Q: How does a nanobody grip helices that mix leucine and alanine with acidic and other polar side chains? That is the problem posed by this site on a bacterial HTH hxlR-type domain-containing protein.

The target is: MEEKKSKKVSVKFMVEDIIGCKWSISILDLLNHGICRPGAMRREIDGLTTKVLNERLKKLLRYKIVIKHEYDEVPPRVEYKFTEFGTKFLRIVNEIQALQLEINPKEE

The starting nanobody is: QLQLVESGGGLVQAGGSMRLSCAASGSISNSKMGWHRQAPGKQRELVAAILLERTYYDDSVKGRFTISRDNTKNTVYLQMNSLKVEDTAVYYCARLSLYNAKADYWGQGTQVTVSS

Predicted starting complex, target first:
């Protein structure tokens, strides 16, 4: 068994990395509103491909912001959900966006 | 999907007050919510918005309108005081994209008419 490497990535780095990726905030927003299945997420965001969605979700998994639930069904059902850490991370993103609201709510 | 239903509109005399309500079919506690209005012959414009404890108001309504919400009732409010004829419009509740001010969902709207 290979030794498990400790991955201690700062929250500051996570914020920088996630905010810099197109649609990451949109995906977090969808999760926050109960849209948990990849197919449904893709349908909600124009221009989002399956490849890009999977890359964004893989990053969120790596940062332990979300977890993946696979249900033993035919066909298999996959859902993503926030971890406890992920819920706290979303609050940070929301505070940034709330501060932006005070400055310029029409900023894209 | 999220549904938004506005209520509370109607006819009011200038100088009067009115409170609009927007009932959401799901949780809005972590959502950016807004009120827009559309006057006859004009484009729909953002009037007020709220995210967490922070609010935004258009300059035309600042000091007269107050946006608030009750997360236990999944309801957003717009208290409108010192109403002017220029405030006459259809008022729409919206859930705004977290990233910008564009709306993801709209309500059906409620008419507010301010008479002189």
């Amino acid at each position: 068994m290979e030794e498990k490497k400790s991955k201690k990535v700062s929250v500051k780095f996570m914020v920088e990395d996630i905010i810099g990726c197109k649609w990451s905030i949109s995906i977090l927003d969808l999760l926050n509103h109960g849209i948990c299945r990849p197919g449904a997420m893709r349908r909600e965001i124009d221009g989002l491909t399956t490849k890009v969605l999977n890359e964004r979700l893989k990053k969120l998994l790596r940062y332990k912001i979300v977890i993946k639930h696979e249900y033993d069904e035919v066909p298999p059902r996959v859902e993503y959900k926030f971890t406890e850490f992920g819920t706290k991370f979303l609050r940070i993103v929301n505070e940034i966006q709330a501060l932006q609201l005070e400055i310029n709510p029409k900023e894209e | 999907q999220l549904q938004l239903v506005e209520s509370g509109g109607g006819l009011v005399q200038a100088g009067g007050s009115m409170r609009l309500s927007c009932a959401a079919s799901g949780s809005i506690s972590n959502s950016k919510m807004g009120w827009h209005r559309q006057a006859p012959g004009k484009q729909r414009e953002l009037v007020a918005a709220i995210l967490l404890e922070r609010t935004y108001y258009d300059d035309s309504v600042k000091g007269r309108f107050t946006i608030s919400r009750d997360n236990t009732k999944n309801t957003v409010y717009l208290q409108m005081n010192s109403l002017k004829v220029e405030d006459t419009a259809v008022y729409y509740c919206a859930r705004l994209s977290l990233y910008n001010a564009k709306a993801d969902y709209w309500g059906q709207g409620t008419q507010v008419t301010v008479s002189s």

A: It has to cover nonpolar surface while leaving polar groups with partners or water. Every structure and outcome here is a computed view of the interface, not a laboratory measurement. Numbering runs sequentially along each chain, without an antibody scheme. Changes are always in the binder, and each mutant is compared with the reference, the best design so far.

Q: Binder L51 touches target Q97 and A98, binder Y56 touches target L101 and P105, and binder N100 has no steady partner. Does L51W/Y56L/N100F weaken binding?

A: Yes, predicted binding is far weaker. No reliable docking emerges, so contacts cannot say why.

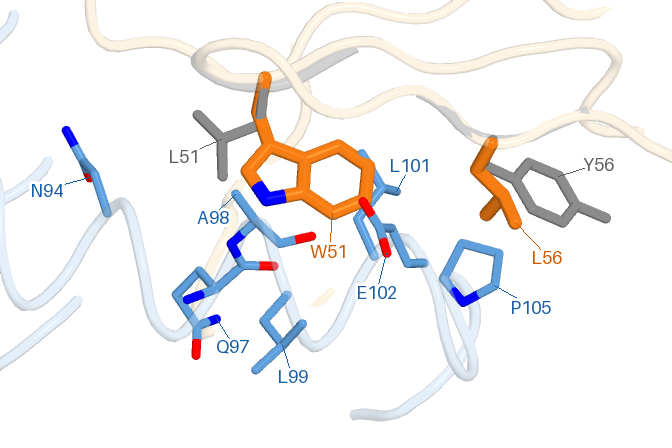
L51W/Y56L is overlaid on the reference pose near target Q97, A98 and L101, with old side chains gray, new ones orange and target residues blue. Each close-up shows one of several predicted models, with close polar atoms joined by dashes; some don't hold up in repeat predictions, and the text doesn't count them.

Q: Binder L52 rests against target N94 and E95, while binder R95 hydrogen-bonds to target H33. Would one expect L52T/R95N to bind less well?

A: Yes, weaker binding is expected. Its placement is uncertain, and either shortened side chain could be responsible.

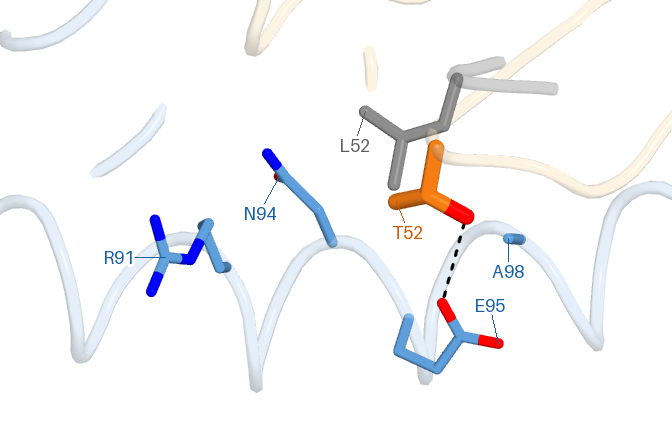
L52T is shown with target N94, E95 and A98.

Q: In CDR2, R54 contacts target A98 and L99 and forms a salt bridge with E102. Does R54S favor or disfavor binding?

A: Neither, as modelled, so the reference stays. Serine hydrogen-bonds to target E102 and the A98 backbone, perhaps offsetting the lost salt bridge.

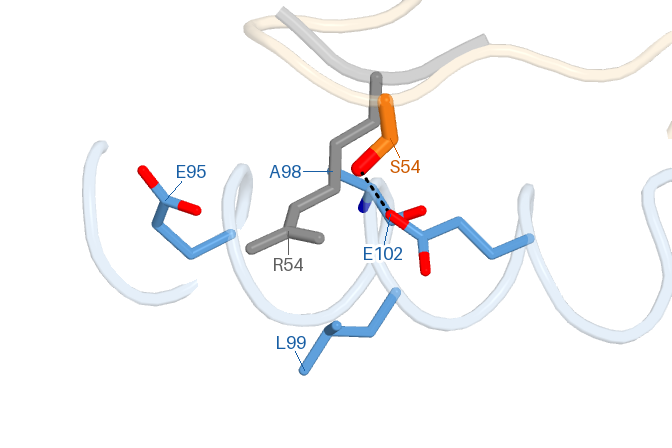
R54S is shown with target A98, L99 and E102.

Q: Binder N30 has a backbone hydrogen bond with target N32. Any benefit from N30H/L52R/Y56F, which also alters two CDR2 packing residues?

A: None; it is a predicted liability. No dependable arrangement emerges to explain it.

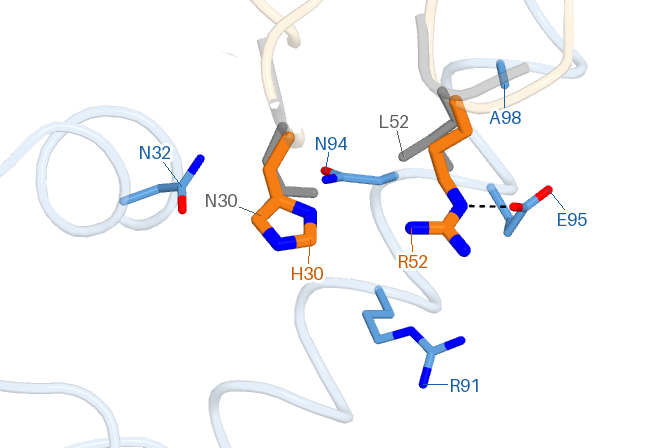
N30H/L52R is shown with target N32, N94 and E95.

Q: Does R54Y, replacing the arginine paired with target E102, weaken binding?

A: Yes, in the prediction, and the docking is unsettled. Since serine is tolerated, ring bulk seems a likelier cause than lost charge.

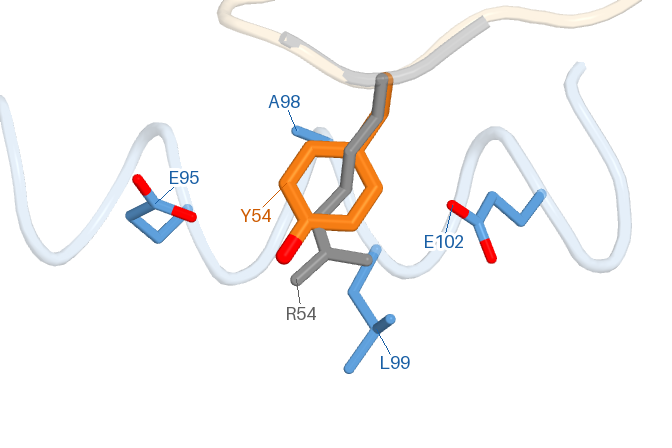
R54Y is shown with target A98, L99 and E102.

Q: Binder Y99 has no steady partner. Would one expect weaker binding from L52P/R95Q/Y99F, which also alters residues touching target N94 and H33?

A: Yes, weaker binding is expected, with no clear placement. Proline might distort CDR2, but its effect is not isolated.

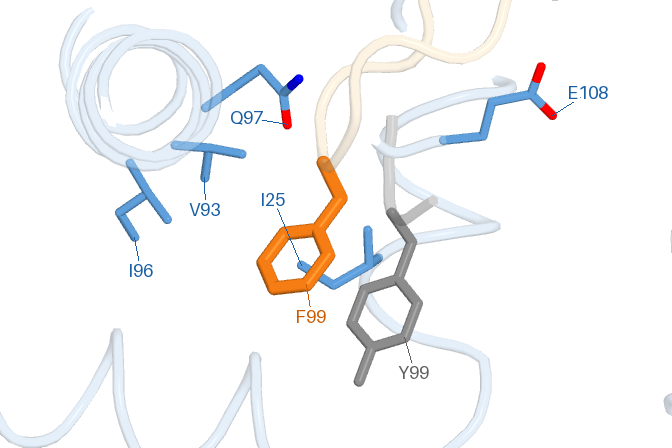
Y99F is shown with target I25, V93 and Q97.

Q: Is R54P, opposite target A98 and E102, favorable or unfavorable?

A: It strongly disfavors predicted binding. The complex is poorly defined; proline may restrict the loop's backbone in a way serine does not.

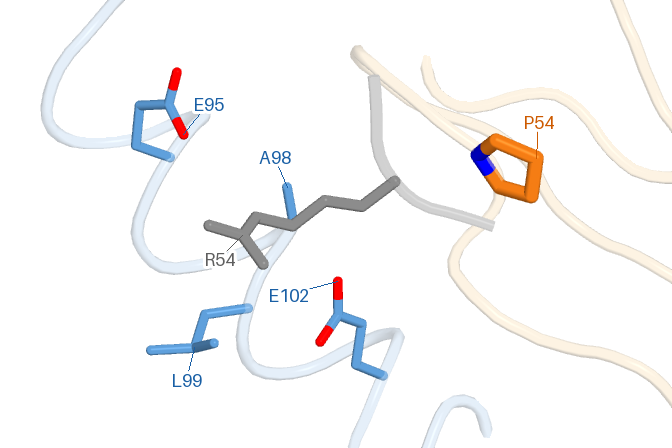
R54P is overlaid on the reference pose near target A98 and E102.

Q: Any benefit from N30D/Y56K, at the contacts with target N32 and with L101 and P105?

A: No predicted benefit or harm, so the reference stays. Binder D30 adds a backbone hydrogen bond with target N94. The lysine keeps tyrosine's packing partners and bonds to the target N104 backbone, while binder A49 leaves target L101. These shifts may cancel.

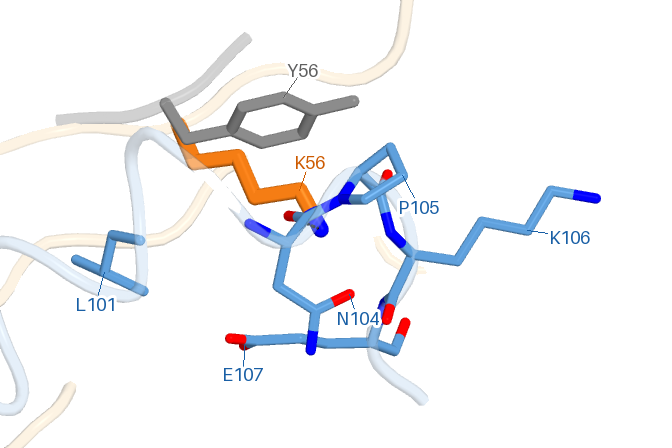
Y56K is shown with target L101, N104 and P105.

Q: R54S/Y56K/Y99S alters the residues on target E102 and L101, plus the unengaged CDR3 tyrosine. Does it weaken binding?

A: No, it strengthens predicted binding and becomes the reference. Binder S54 bonds to target A98 and E102, binder K56 lies against target L101 and P105, and binder S99 gains a hydrogen bond to target S26. That bond plausibly helps, though the changes may work together.

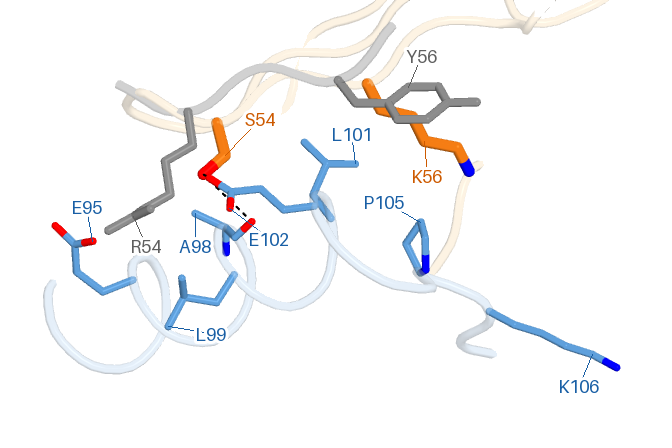
R54S/Y56K is shown with target A98, L101, E102 and P105.

Q: In CDR3, L98 nestles against target I25, D29 and Q97, while binder K56 covers target L101. Would one expect K56L/L98S to bind less well?

A: Yes, weaker binding is expected. Binder L56 keeps the packing, but S98 loses target I25 while bonding to D29. Hydrogen bonds to target H33 and S26 also vanish, suggesting the original CDR3 leucine helps seat the loops.

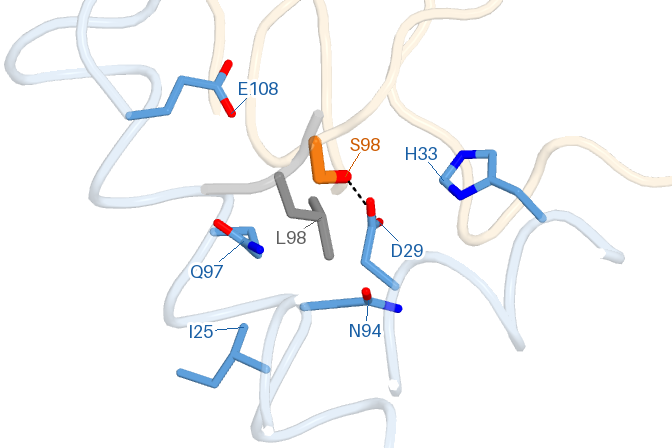
L98S is shown with target I25, D29 and Q97.

Q: Binder A101, in CDR3, makes no lasting contact. Does A101N favor or disfavor binding?

A: It favors predicted binding and is carried forward. The asparagine only grazes target L101, P105 and E108, which does not explain the gain.

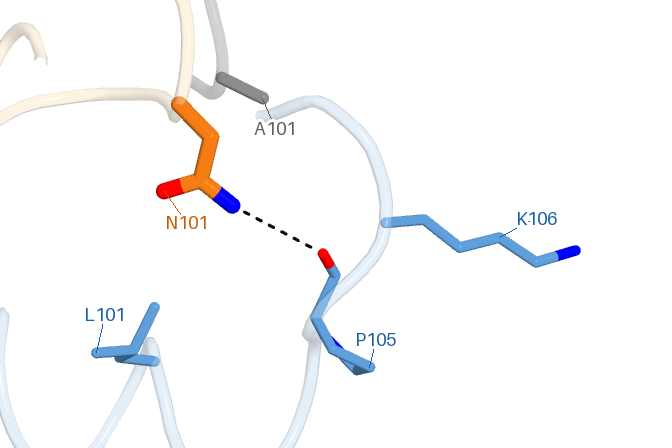
A101N is shown with target L101, P105 and K106.

Q: Binder S97 brushes target D29, and binder D104 puts a negative charge near that same acid. Any benefit from S97A/D104T?

A: Yes, a predicted benefit, making this the reference. The alanine still brushes target D29, the threonine has no steady partner, and binder R95 loses its hydrogen bond to target H33. Relief of charge repulsion is plausible, though neither change is isolated.

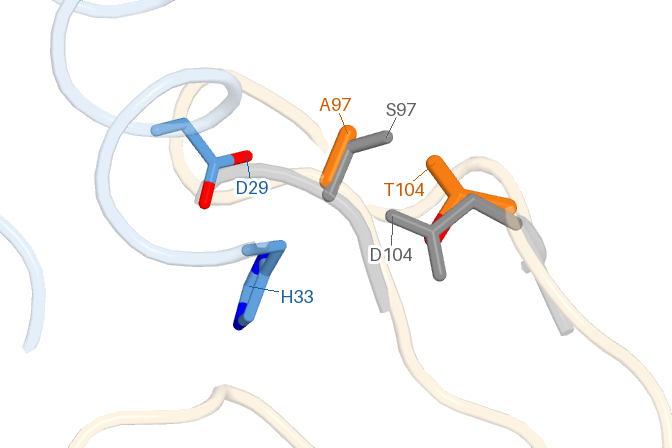
S97A/D104T is shown with target D29 and H33.

Q: In this reference, binder N101 hydrogen-bonds to target E107, binder A97 skims target D29, and binder N100 remains unengaged. Does A97S/N100L/N101A weaken binding?

A: Yes, predicted binding falls sharply. The leucine reaches target W23, but the alanine abandons target E107, a loss that may outweigh the new packing.

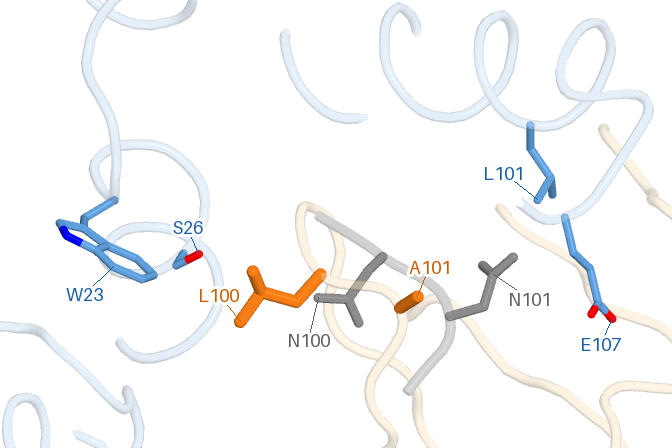
N100L/N101A is shown with target W23, L101 and E107.

Q: Binder S54 bonds to target A98 and E102, while binder T55 grazes target L101 and E102. Would one expect S54V/T55Y to bind less well?

A: Yes, much weaker binding is expected. Valine touches target A98, L101 and E102 without hydrogen bonds, and tyrosine finds no steady partner. Losing the serine hydroxyl may contribute.

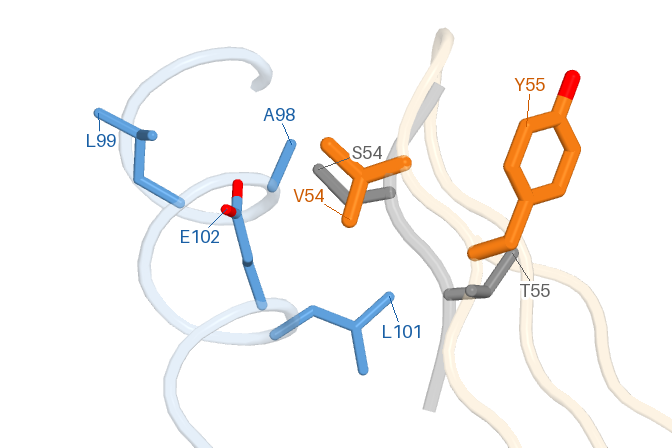
S54V/T55Y is shown with target A98, L101 and E102.

Q: Binder N30, R95 and N101 contact target N32, H33 and E107, respectively. Is N30H/R95N/N101Y favorable or unfavorable?

A: Strongly unfavorable, as modelled. Histidine only skims target N32 and N94, asparagine bonds to target H33, and tyrosine trades target E107 for L101. The bond to target S26 also goes, so several polar losses may add up.

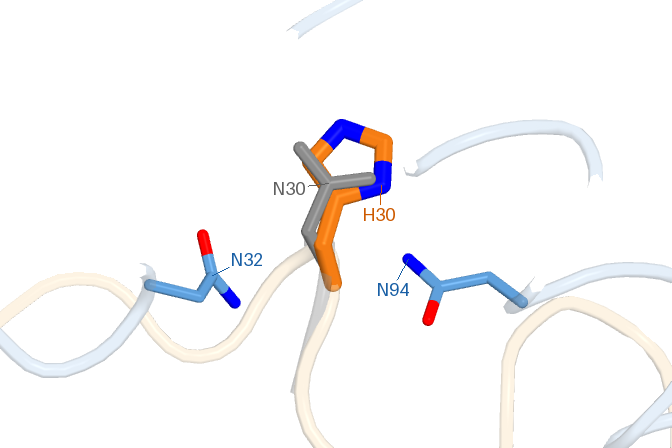
N30H is shown with target N32 and N94.

Q: Any benefit from L98T, replacing the leucine against target I25, D29 and Q97?

A: None; it is a large predicted liability. Threonine adds a hydrogen bond to target D29 but loses I25 and the backbone bond with Q97. Bonds to target H33 and S26 disappear again, supporting leucine's role as a nonpolar anchor.

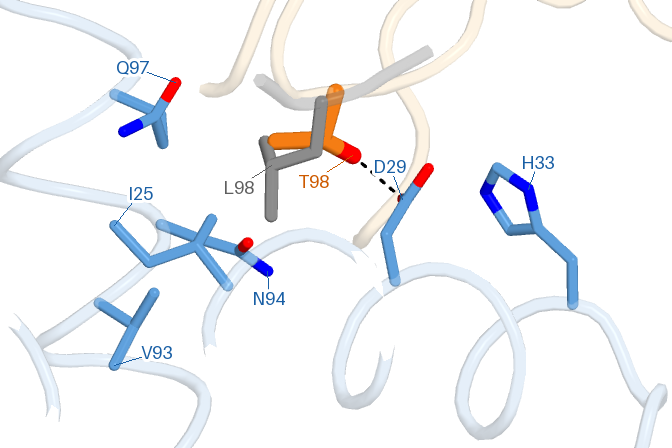
L98T is shown with target I25, D29 and Q97.

Q: Binder S31 bonds to target H33. Binder K56 now bonds to target N104 and forms a salt bridge with E107, also the partner of binder N101. Does S31Y/K56Y/N101G weaken binding?

A: Yes, greatly, in the prediction. Binder Y31 rests on target N32, binder Y56 covers target L101 and P105, and glycine makes no lasting contact. That packing apparently cannot replace the polar links.

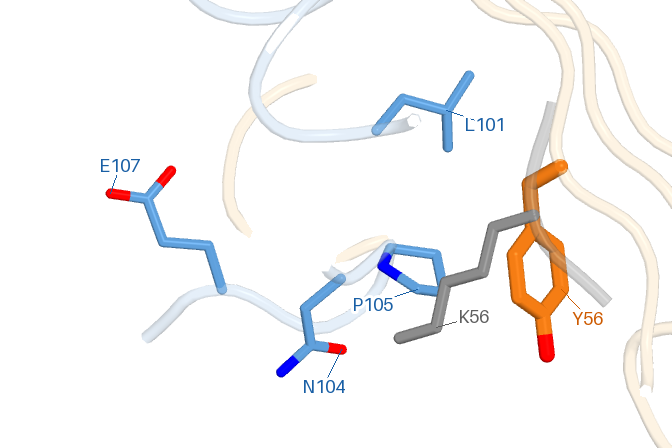
K56Y is shown with target L101, N104, P105 and E107.

Q: Binder L51 sits on target Q97 and A98, and binder L98 on target I25, D29 and Q97. Would one expect L51I/L98Y to bind less well?

A: Yes, far weaker binding is expected. Isoleucine keeps its partners and adds target N94. Tyrosine reaches target V93 and bonds to N32 and N94, but leaves I25, and the bond to target S26 is lost. The ring may fit poorly, though its effect is not isolated.

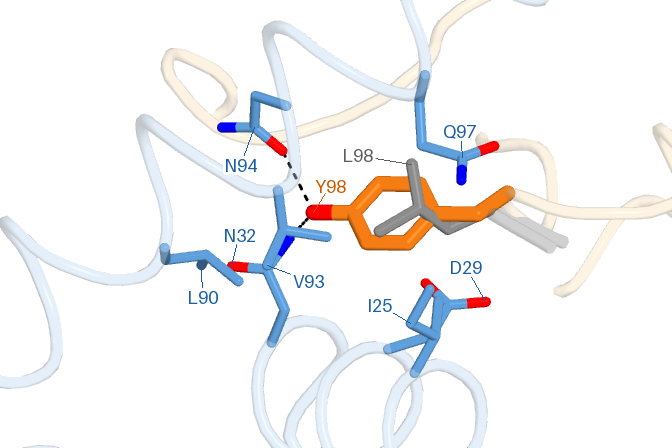
L98Y is shown with target I25, N32, V93 and N94.

Q: Which design is best overall?

A: The one carrying R54S/Y56K/S97A/Y99S/A101N/D104T. It is predicted to bind far better than the start, with moderate confidence in its interface.

Its sequence is: QLQLVESGGGLVQAGGSMRLSCAASGSISNSKMGWHRQAPGKQRELVAAILLESTKYDDSVKGRFTISRDNTKNTVYLQMNSLKVEDTAVYYCARLALSNNKATYWGQGTQVTVSS

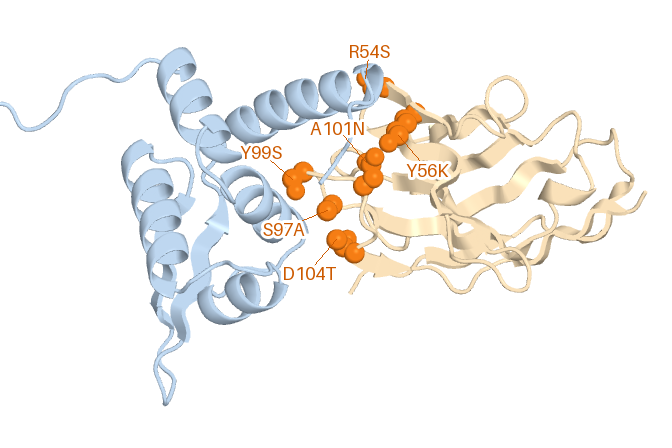
The final complex shows the target in pale blue, the binder in pale orange and side chains differing from the start as orange spheres.

Q: What does this target want from a binder?

A: The predictions favor nonpolar packing bordered by polar links. Binder L98 covers target I25 and Q97, while binder L51 and L52 line the helix around target A98. Around them, the favored binder has serine at 54 for target A98 and E102, serine at 99 for target S26, and lysine at 56 with asparagine at 101 for target E107. Binder N30, S31 and R95 hold target N32 and H33.

The predictions argue against threonine at binder position 98 and tyrosine or proline at 54. Combined changes suggest, less firmly, keeping leucine at 52 and avoiding serine or tyrosine at 98, valine at 54, and an acid at 104 near target D29.